# Shaping a minibinder against a Paenibacillus peptidase domain protein

The target is a Peptidase S8/S53 domain-containing protein from Paenibacillus, possibly just one domain of it. Its binding site consists largely of loops, with contributions from helices and strands.

Target sequence: MNNDSSHFGKEKVVIAIIDSGVSSDLNIKAKIKYSCNMSRNRSIEDGHGHGTALVGMLDEFCDNKVEFLIIKVLDDQCRCTSSTLLRALDIAIEMEPDIINLSLGTEDLSLRSQFEARWRTALSKDILLVTTTNEDNMSLPFMISGTIGVKANRALLNDRELYVDDHSVFHAIGSPHIIPWIKGKYVFINKNSFAPPYFIREFVNYKLNNYSSDNYSALVEFMKKCPLITKLNIKTLNAEMPNDLELYSNLLTIVRKIIPGFKEERSTFSQGLTMNGCLDILFSSEIILDHKIPFTHFNLHDFEYLSNLSNKIQKNV

Starting 66-residue minibinder: MKVKAFGSDLKDSQVKSLIEWFAFRQEDLKEEAEELLKSSKFTKEDREAILKSPYSLYDIIEKYKK

Predicted structure:
């Protein structure tokens, strides 16, 4: 199949993750090209979960289209000094990845010029800095106008859609997300920290399919294809018709073991489905289908109605 | 140490995420959930109930109406 690679010139996008490290319990497909511990902890091992979640999301979202540089700066309380972060940026930039992900920041705005200098160096090397922020948007490096800010938006229900606001900040799905954590756990959470992976997935797909542009040129074209947030239509969540009746029947059998007397037209959560119950449905479905299900593609609202869950599973197997 | 991952307290972040999303989707709970989020009056048991199921919010709100 030599001609499949000729369709796209670049094989993989390199992403530097500057965060709390990655847990050895996380099983990923992507290659880790480099790892470095700059934290006060003894190893790159993630004792918190934040960095593990980001790597796990990106690995599953991008499906072998990415490679990682892992730079641990955050300790197990997700804290580090600004000097450590700035040195980590210098190391990451020297390695010339395509993307540096910064799901972190400082509210010490006196450091603006130092972050601006790093951003200018990144720009000169065609490196995208993907950032996020606190609730009031007053953090660095997010406030540096050339960075790619991404935030979670609760009005968004489609995990493949991104909207852009009038400050050129991307808005991604804000429904609580199934994300991997340390010790082999999954959790449901949504915060701005976990919005950047949605941008990265769509950008990686765009860049690899619209091959031949540098990263900044690709970003400019990608942003033009994203709708403005003012055009967002807030949708109510409604039960769909199941597309695959055999799959739906299998799911109904699973759910009725969890919730005796389950009524198909009613919300699963109103009938007692728990967060652990959501995970149990997916694990049972993997067994019945004899197929892996990418858990990180699922958000809390996907479980509200069994027919919607059935259709989501069908699209992801 | 002035650098942090915003919202890195997993327990509080999950509880807040579930309440905010659930109340956003349940028209009859929006005002009451907003008051609860401002008040920080949750017991440990309330937090555990929310982490188990967001529909526990109905019972929690009723409890504080007494």
């Amino acid at each position: 199949m030599n001609n499949d690679s000729s369709h796209f010139g670049k094989e993989k996008v390199v992403i530097a993750i500057i965060d709390s490290g990655v847990s050895s319990d996380l099983n990923i497909k992507a290659k880790i090209k480099y790892s470095c511990n700059m934290s006060r902890n003894r190893s790159i091992e993630d004792g918190h979960g934040h960095g593990t979640a980001l790597v796990g999301m990106l690995d599953e979202f991008c499906d072998n289209k990415v490679e990682f540089l892992i730079i641990k700066v955050l300790d197990d309380q997700c804290r580090c000094t600004s000097s450590t972060l700035l040195r980590a940026l210098d190391i990451a930039i020297e390695m010339e990845p395509d993307i540096i992900n910064l799901s972190l920041g400082t509210e010490d705005l006196s450091l603006r010029s130092q972050f601006e200098a790093r951003w200018r160096t990144a720009l000169s090397k065609d490196i995208l800095l993907v950032t996020t922020t606190n609730e009031d948007n007053m953090s660095l490096p997010f406030m540096i106008s050339g960075t790619i800010g991404v935030k979670a938006n609760r009005a968004l229900l489609n995990d493949r859609e991104l909207y852009v606001d009038d400050h050129s900040v991307f808005h991604a799905i804000g429904s609580p997300h199934i994300i991997p954590w340390i010790k082999g756990k999954y959790v449901f959470i949504n915060k701005n920290s976990f919005a950047p992976p949605y941008f990265i997935r769509e950008f990686v797909n765009y860049k690899l399919n619209n091959y031949s542009s540098d990263n900044y040129s690709a970003l400019v074209e990608f942003m033009k294809k994203c709708p403005l947030i003012t055009k967002l239509n807030i949708k109510t969540l409604n039960a769909e018709m199941p597309n695959d009746l055999e799959l739906y029947s299998n799911l109904l059998t699973i759910v009725r073991k969890i919730i005796p007397g389950f009524k198909e037209e009613r919300s699963t959560f109103s009938q007692g489905l728990t967060m652990n119950g959501c995970l149990d449905i997916l694990f049972s479905s993997e067994i019945i289908l004899d197929h892996k299900i990418p858990f990180t593609h699922f958000n809390l609202h996907d479980f509200e109605y069994l027919s919607n869950l059935s259709n989501k599973i069908q699209k992801n197997v | 140490m002035k650098v942090k991952a915003f919202g890195s307290d997993l327990k509080d972040s999950q509880v807040k995420s579930l309440i905010e999303w659930f109340a956003f989707r349940q028209e009859d709970l929006k005002e009451e959930a907003e008051e609860l989020l401002k008040s920080s009056k949750f017991t440990k048991e309330d937090r555990e109930a929310i982490l188990k199921s967001p529909y526990s919010l109905y019972d929690i709100i009723e409890k504080y109406k007494k």

Every structure and outcome here is a computed prediction, not an experimental measurement. Each step changes the incumbent, the best binder so far.

## Step 1

Q: Does Lys4Asn make the binder–target association less stable?

A: No, predicted stability rises, and the change stays. The binder's loop residue Lys4 lies against target Arg79, positive beside positive. Neutral asparagine probably relieves that repulsion, while keeping the backbone hydrogen bond to target Gly105.

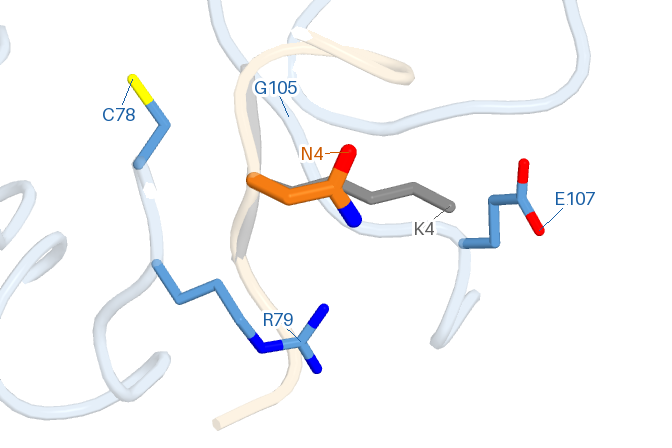
Lys4Asn near target Arg79 and Gly105, with the old side chain gray, the new one orange and target residues blue. In every panel, a dashed line is a polar contact in that particular model; some don't hold up in repeat predictions, and the text doesn't count them.

## Step 2

Q: Does Lys2His/Ser53Asn cost us any binding?

A: No, predicted binding improves, and both changes carry forward. His2 gives up a salt bridge to target Asp108 but retains backbone bonds to Cys80 and Thr106. In another binder loop, Ser53 only grazes target Phe269, whereas Asn53 hydrogen-bonds to the backbone of Phe269 and Leu273. Those bonds may help, though neither change is tested alone.

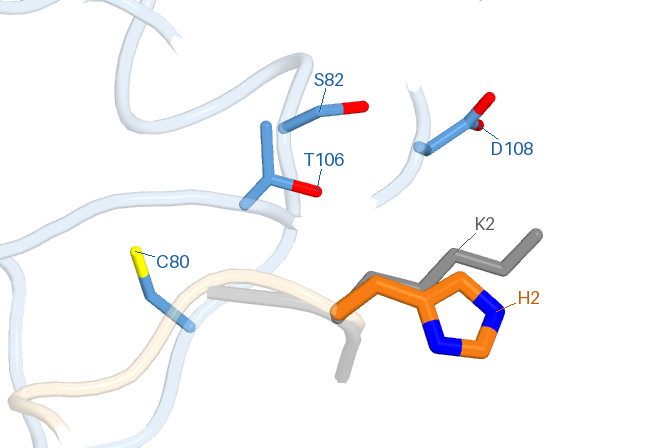
Lys2His with target Cys80, Thr106 and Asp108.

## Step 3

Q: Should Phe24Asp be considered a gain-of-binding variant?

A: Yes, it is predicted to gain binding and joins the incumbent. In the binder's first helix, Phe24 rests against target Arg154 and Ala155. Aspartate instead forms a salt bridge with Arg154, apparently a better use of this positive neighbor.

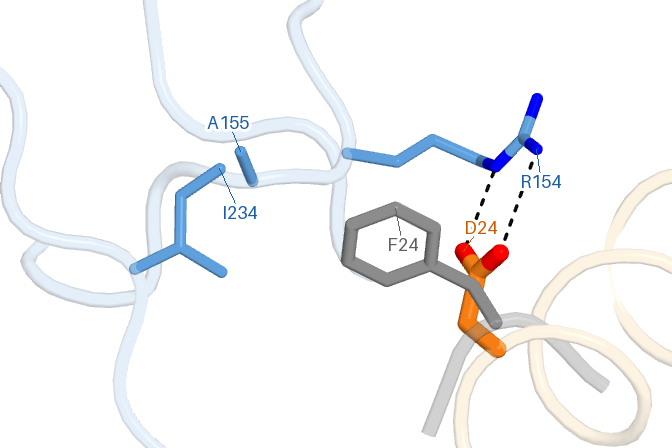
Phe24Asp with target Arg154 and Ala155.

## Step 4

Q: Might Lys30Leu make this a weaker binder?

A: Yes, it is weaker in the prediction, so Lys30 stays. This second-helix lysine sits near the like-charged target Arg154, while leucine makes no lasting target contact. Removing repulsion would ordinarily help, so the contacts leave this loss unexplained.

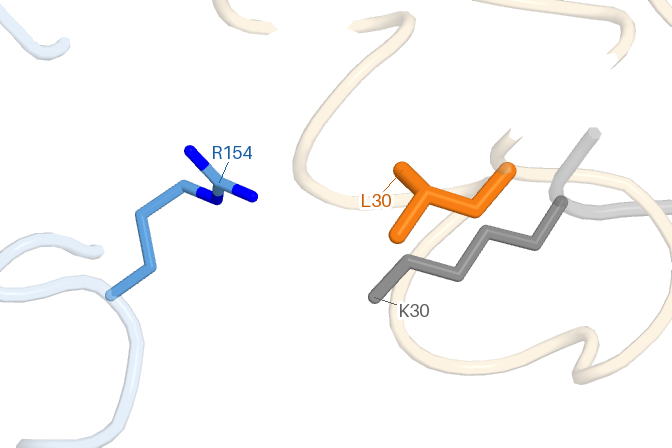
Lys30Leu with target Arg154.

## Step 5

Q: Does Asn53Asp destabilize the association?

A: Yes, predicted stability falls sharply. The hydrogen bonds to target Phe269 and Leu273 vanish, as does binder Lys52's hold on Thr274 and Met275. Asparagine's amide can donate hydrogen bonds to backbone carbonyls and aspartate's carboxylate cannot, which likely explains the difference.

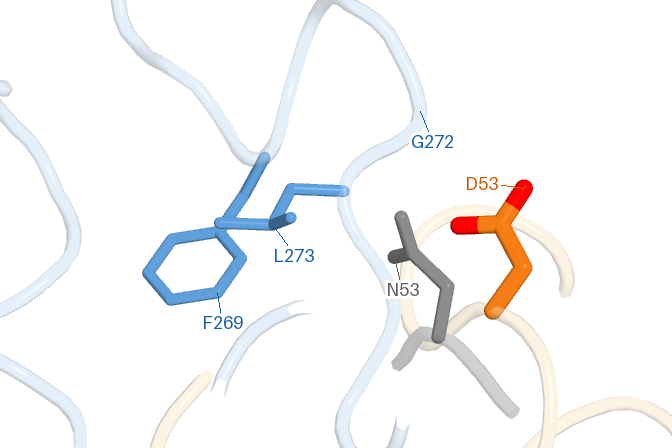
Asn53Asp with target Phe269, Gly272 and Leu273.

## Step 6

Q: Is there a binding cost to Arg47Lys?

A: Yes, some predicted binding is lost. Neither side chain at this third-helix position touches the target consistently. Binder Met1 loses contact with target Arg40, Arg79 and Cys80, but any link to position 47 is unclear.

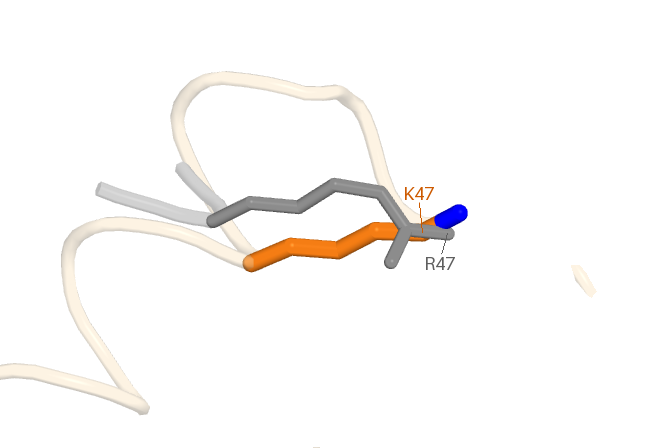
Arg47Lys, with no target residue close enough to draw.

## Step 7

Q: Does Phe6Trp/Asp24Asn count as a gain of binding?

A: No, the predicted loss is large. Trp6 keeps phenylalanine's contacts with target Leu104, Gly105, Thr132, Thr133, Asn134 and Ser139. Neutral Asn24 forfeits the salt bridge and hardly reaches Arg154. That is the visible damage, although the bulkier ring could share the blame.

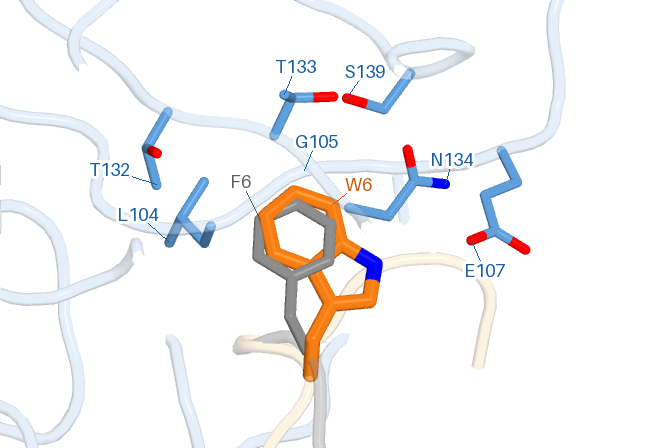
Phe6Trp with target Leu104, Gly105, Thr133 and Asn134.

## Step 8

Q: Would Phe6Tyr/Glu20Lys leave us with a weaker binder?

A: Yes, the modelled binder is weaker. Tyr6 packs much as phenylalanine does, with its backbone bonding to target Ser193 instead of Lys191. In the first helix, Lys20 still touches target Arg154 but loses glutamate's salt bridge. Charge reversal is a plausible cause, though the pair cannot be separated.

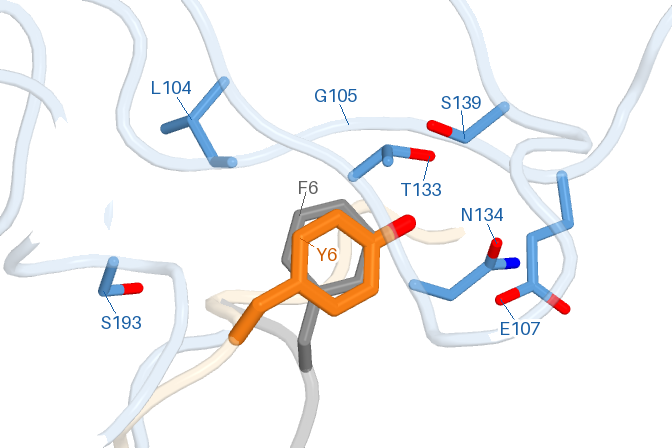
Phe6Tyr with target Leu104, Asn134 and Ser193.

## Step 9

Q: Does Asn4Lys make the association less stable?

A: Yes, computed stability drops. Lysine returns to target Arg79, and binder Ala5 and Phe6 lose their backbone hydrogen bonds to target Lys191. This mirrors step 1, suggesting again that lysine suits this spot poorly.

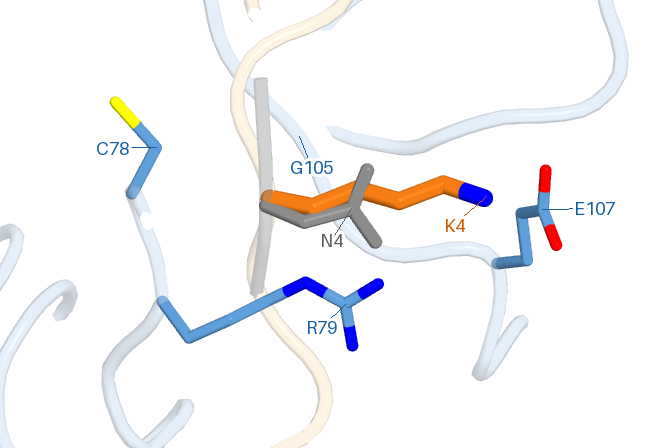
Asn4Lys with target Arg79 and Gly105.

## Step 10

Q: Does Met1Gln/Asn4Pro cost anything in binding?

A: Yes, predicted binding declines. Met1 nestles against target Arg40, Arg79, Cys80 and Thr81, whereas polar glutamine only brushes the surface. Proline, which has no backbone NH, loses the bond to target Gly105, and binder His2 loses its backbone bonds too. Either change could be loosening this segment.

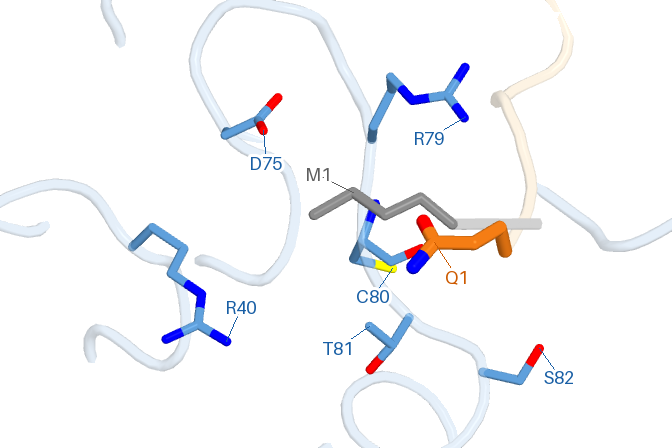
Met1Gln with target Arg40, Arg79, Cys80 and Thr81.

## Step 11

Q: Is Lys30Leu/Arg47Lys/Lys52Asp a gain-of-binding variant?

A: No, it is predicted to lose binding. Leu30 and Lys47 make no stable target contacts, and each fares worse alone. Asp52, in the third helix, preserves lysine's packing against target Thr274 and its backbone bond to Met275, so its own effect is unresolved.

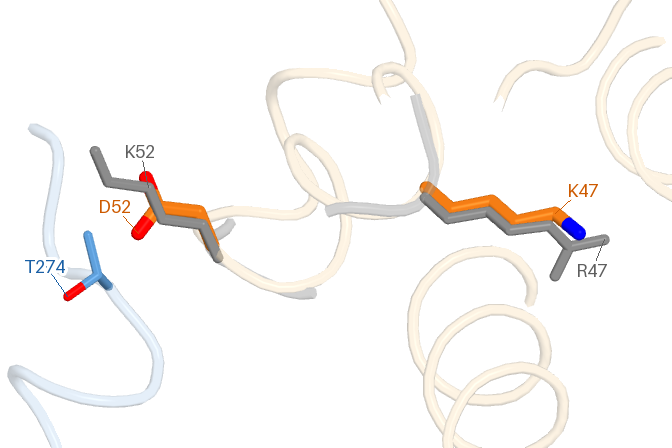
Lys52Asp and Arg47Lys with target Thr274.

## Step 12

Q: Can we expect a weaker binder from Asp24Glu?

A: Yes, a much weaker one is predicted. The salt bridge to target Arg154 survives, so charge alone is insufficient. Binder Trp21 loses target Phe269, and Ala5 and Phe6 lose their bonds to Lys191. Perhaps the extra methylene shifts how the binder sits.

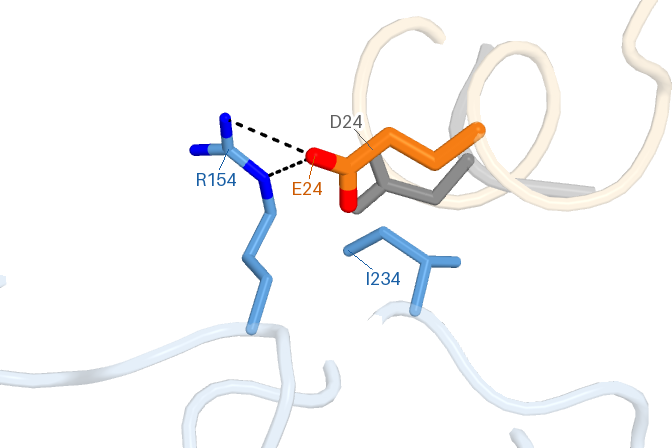
Asp24Glu with target Arg154 and Ile234.

## Step 13

Q: Is the association less stable with Leu10Ile/Asp24Trp/Asn53Leu?

A: Yes, far less stable in the model. In the first helix, Ile10 retains target Trp181 and Val187 and adds Ile189. However, Trp24 touches Arg154 without a salt bridge, and Leu53 trades asparagine's hydrogen bonds for contact with Gly272. These polar losses probably dominate, leaving Ile10's merit unknown.

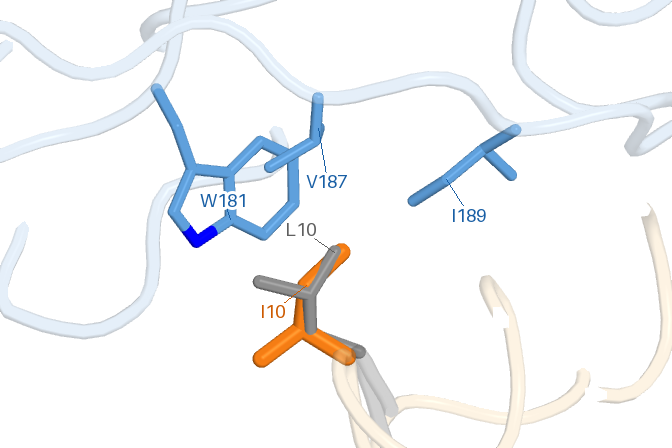
Leu10Ile with target Trp181, Val187 and Ile189.

## Step 14

Q: Do we pay for Lys16His in binding?

A: Yes, computed binding falls. Lys16, in the first helix, forms a salt bridge with target Glu135. Histidine, shorter and mostly uncharged, loses it and merely skims Lys191, a likely reason for the decline. Binder Met1 also sheds contacts.

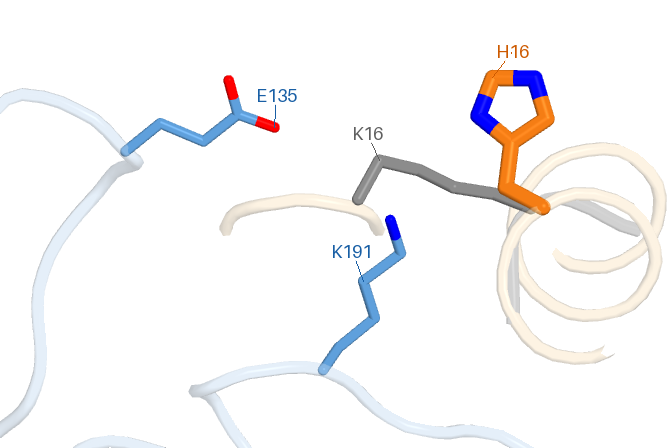
Lys16His with target Glu135 and Lys191.

## Step 15

Q: Should Tyr55Ala be classed as gaining binding?

A: No, it suffers a large predicted loss. Tyr55, in the fourth helix, covers target Phe269 and Ser270, which alanine is too small to reach. Binder Trp21 also loses Phe269, suggesting that these aromatic rings support one another.

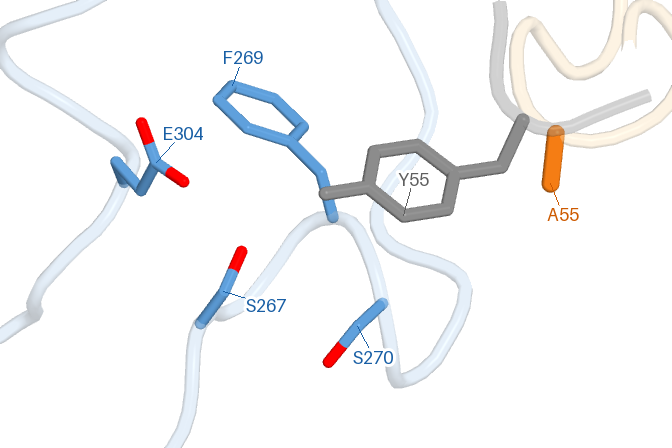
Tyr55Ala with target Phe269, Ser270 and Glu304.

## Step 16

Q: Might Asp24Leu weaken the binder?

A: Yes, predicted binding is far weaker. Leucine lies against target Arg154 but cannot pair with its charge. Together with the other variants here, this suggests that the position needs both negative charge and short reach.

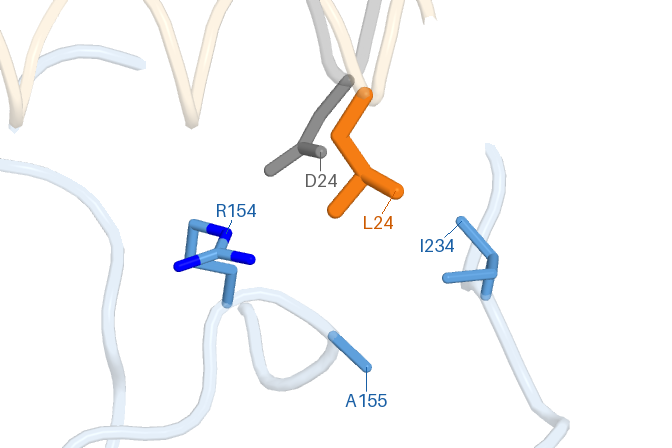
Asp24Leu with target Arg154 and Ala155.

## Step 17

Q: Does Ser13Ala/Leu18Phe/Lys52Asp make the association less stable?

A: No, predicted stability increases, and all three changes are kept. In the first helix, Leu18 scarcely reaches target Met275 and Leu300, while Phe18 packs against both, plus Pro176 and Phe188. Ala13 retains target Lys191 but loses Ile189, and Asp52 keeps lysine's contacts. Binder Trp21 gains a hydrogen bond to target His301. Filling the hydrophobic patch is an attractive explanation, but Phe18 is never tested alone.

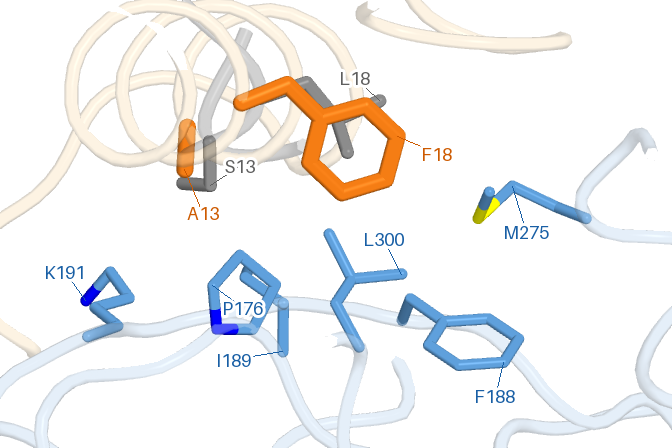
Leu18Phe and Ser13Ala with target Pro176, Phe188, Lys191, Met275 and Leu300.

## The resulting design

The best design carries Lys2His/Lys4Asn/Ser13Ala/Leu18Phe/Phe24Asp/Lys52Asp/Ser53Asn. Its predicted binding is far better than the starting design's, and its interface is modelled with confidence.

Final sequence: MHVNAFGSDLKDAQVKSFIEWFADRQEDLKEEAEELLKSSKFTKEDREAILDNPYSLYDIIEKYKK

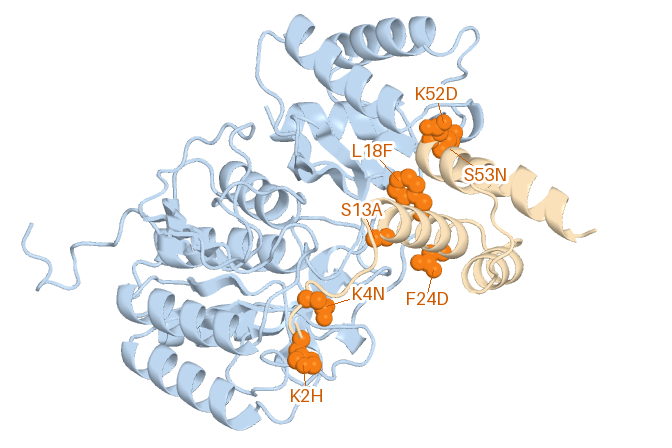
The final complex, with the target pale blue, the binder pale orange and side chains that differ from the start as orange spheres.

## What this target wants

The predictions favor an extended binder N-terminus that makes backbone bonds to target Cys80, Gly105 and Thr106, with hydrophobic Met1, Val3 and Phe6 packed alongside. At binder position 4, beside target Arg79, they prefer neutral asparagine to lysine.

Along the first helix, they favor complementary charges: binder Lys16 for target Glu135, and Asp24, probably helped by Glu20, for target Arg154. The best design also places Leu10 against target Trp181 and Val187, and aromatic Phe18 and Trp21 against Pro176 and Leu300. Near target Phe269, the predictions favor Asn53's hydrogen-bonding amide and Tyr55's large ring.

The clearest things to avoid are a longer or hydrophobic side chain at binder position 24, aspartate at 53 and alanine at 55. Even Lys30 and Arg47, which offer no obvious attraction to the target, fare better in the predictions than the replacements tried.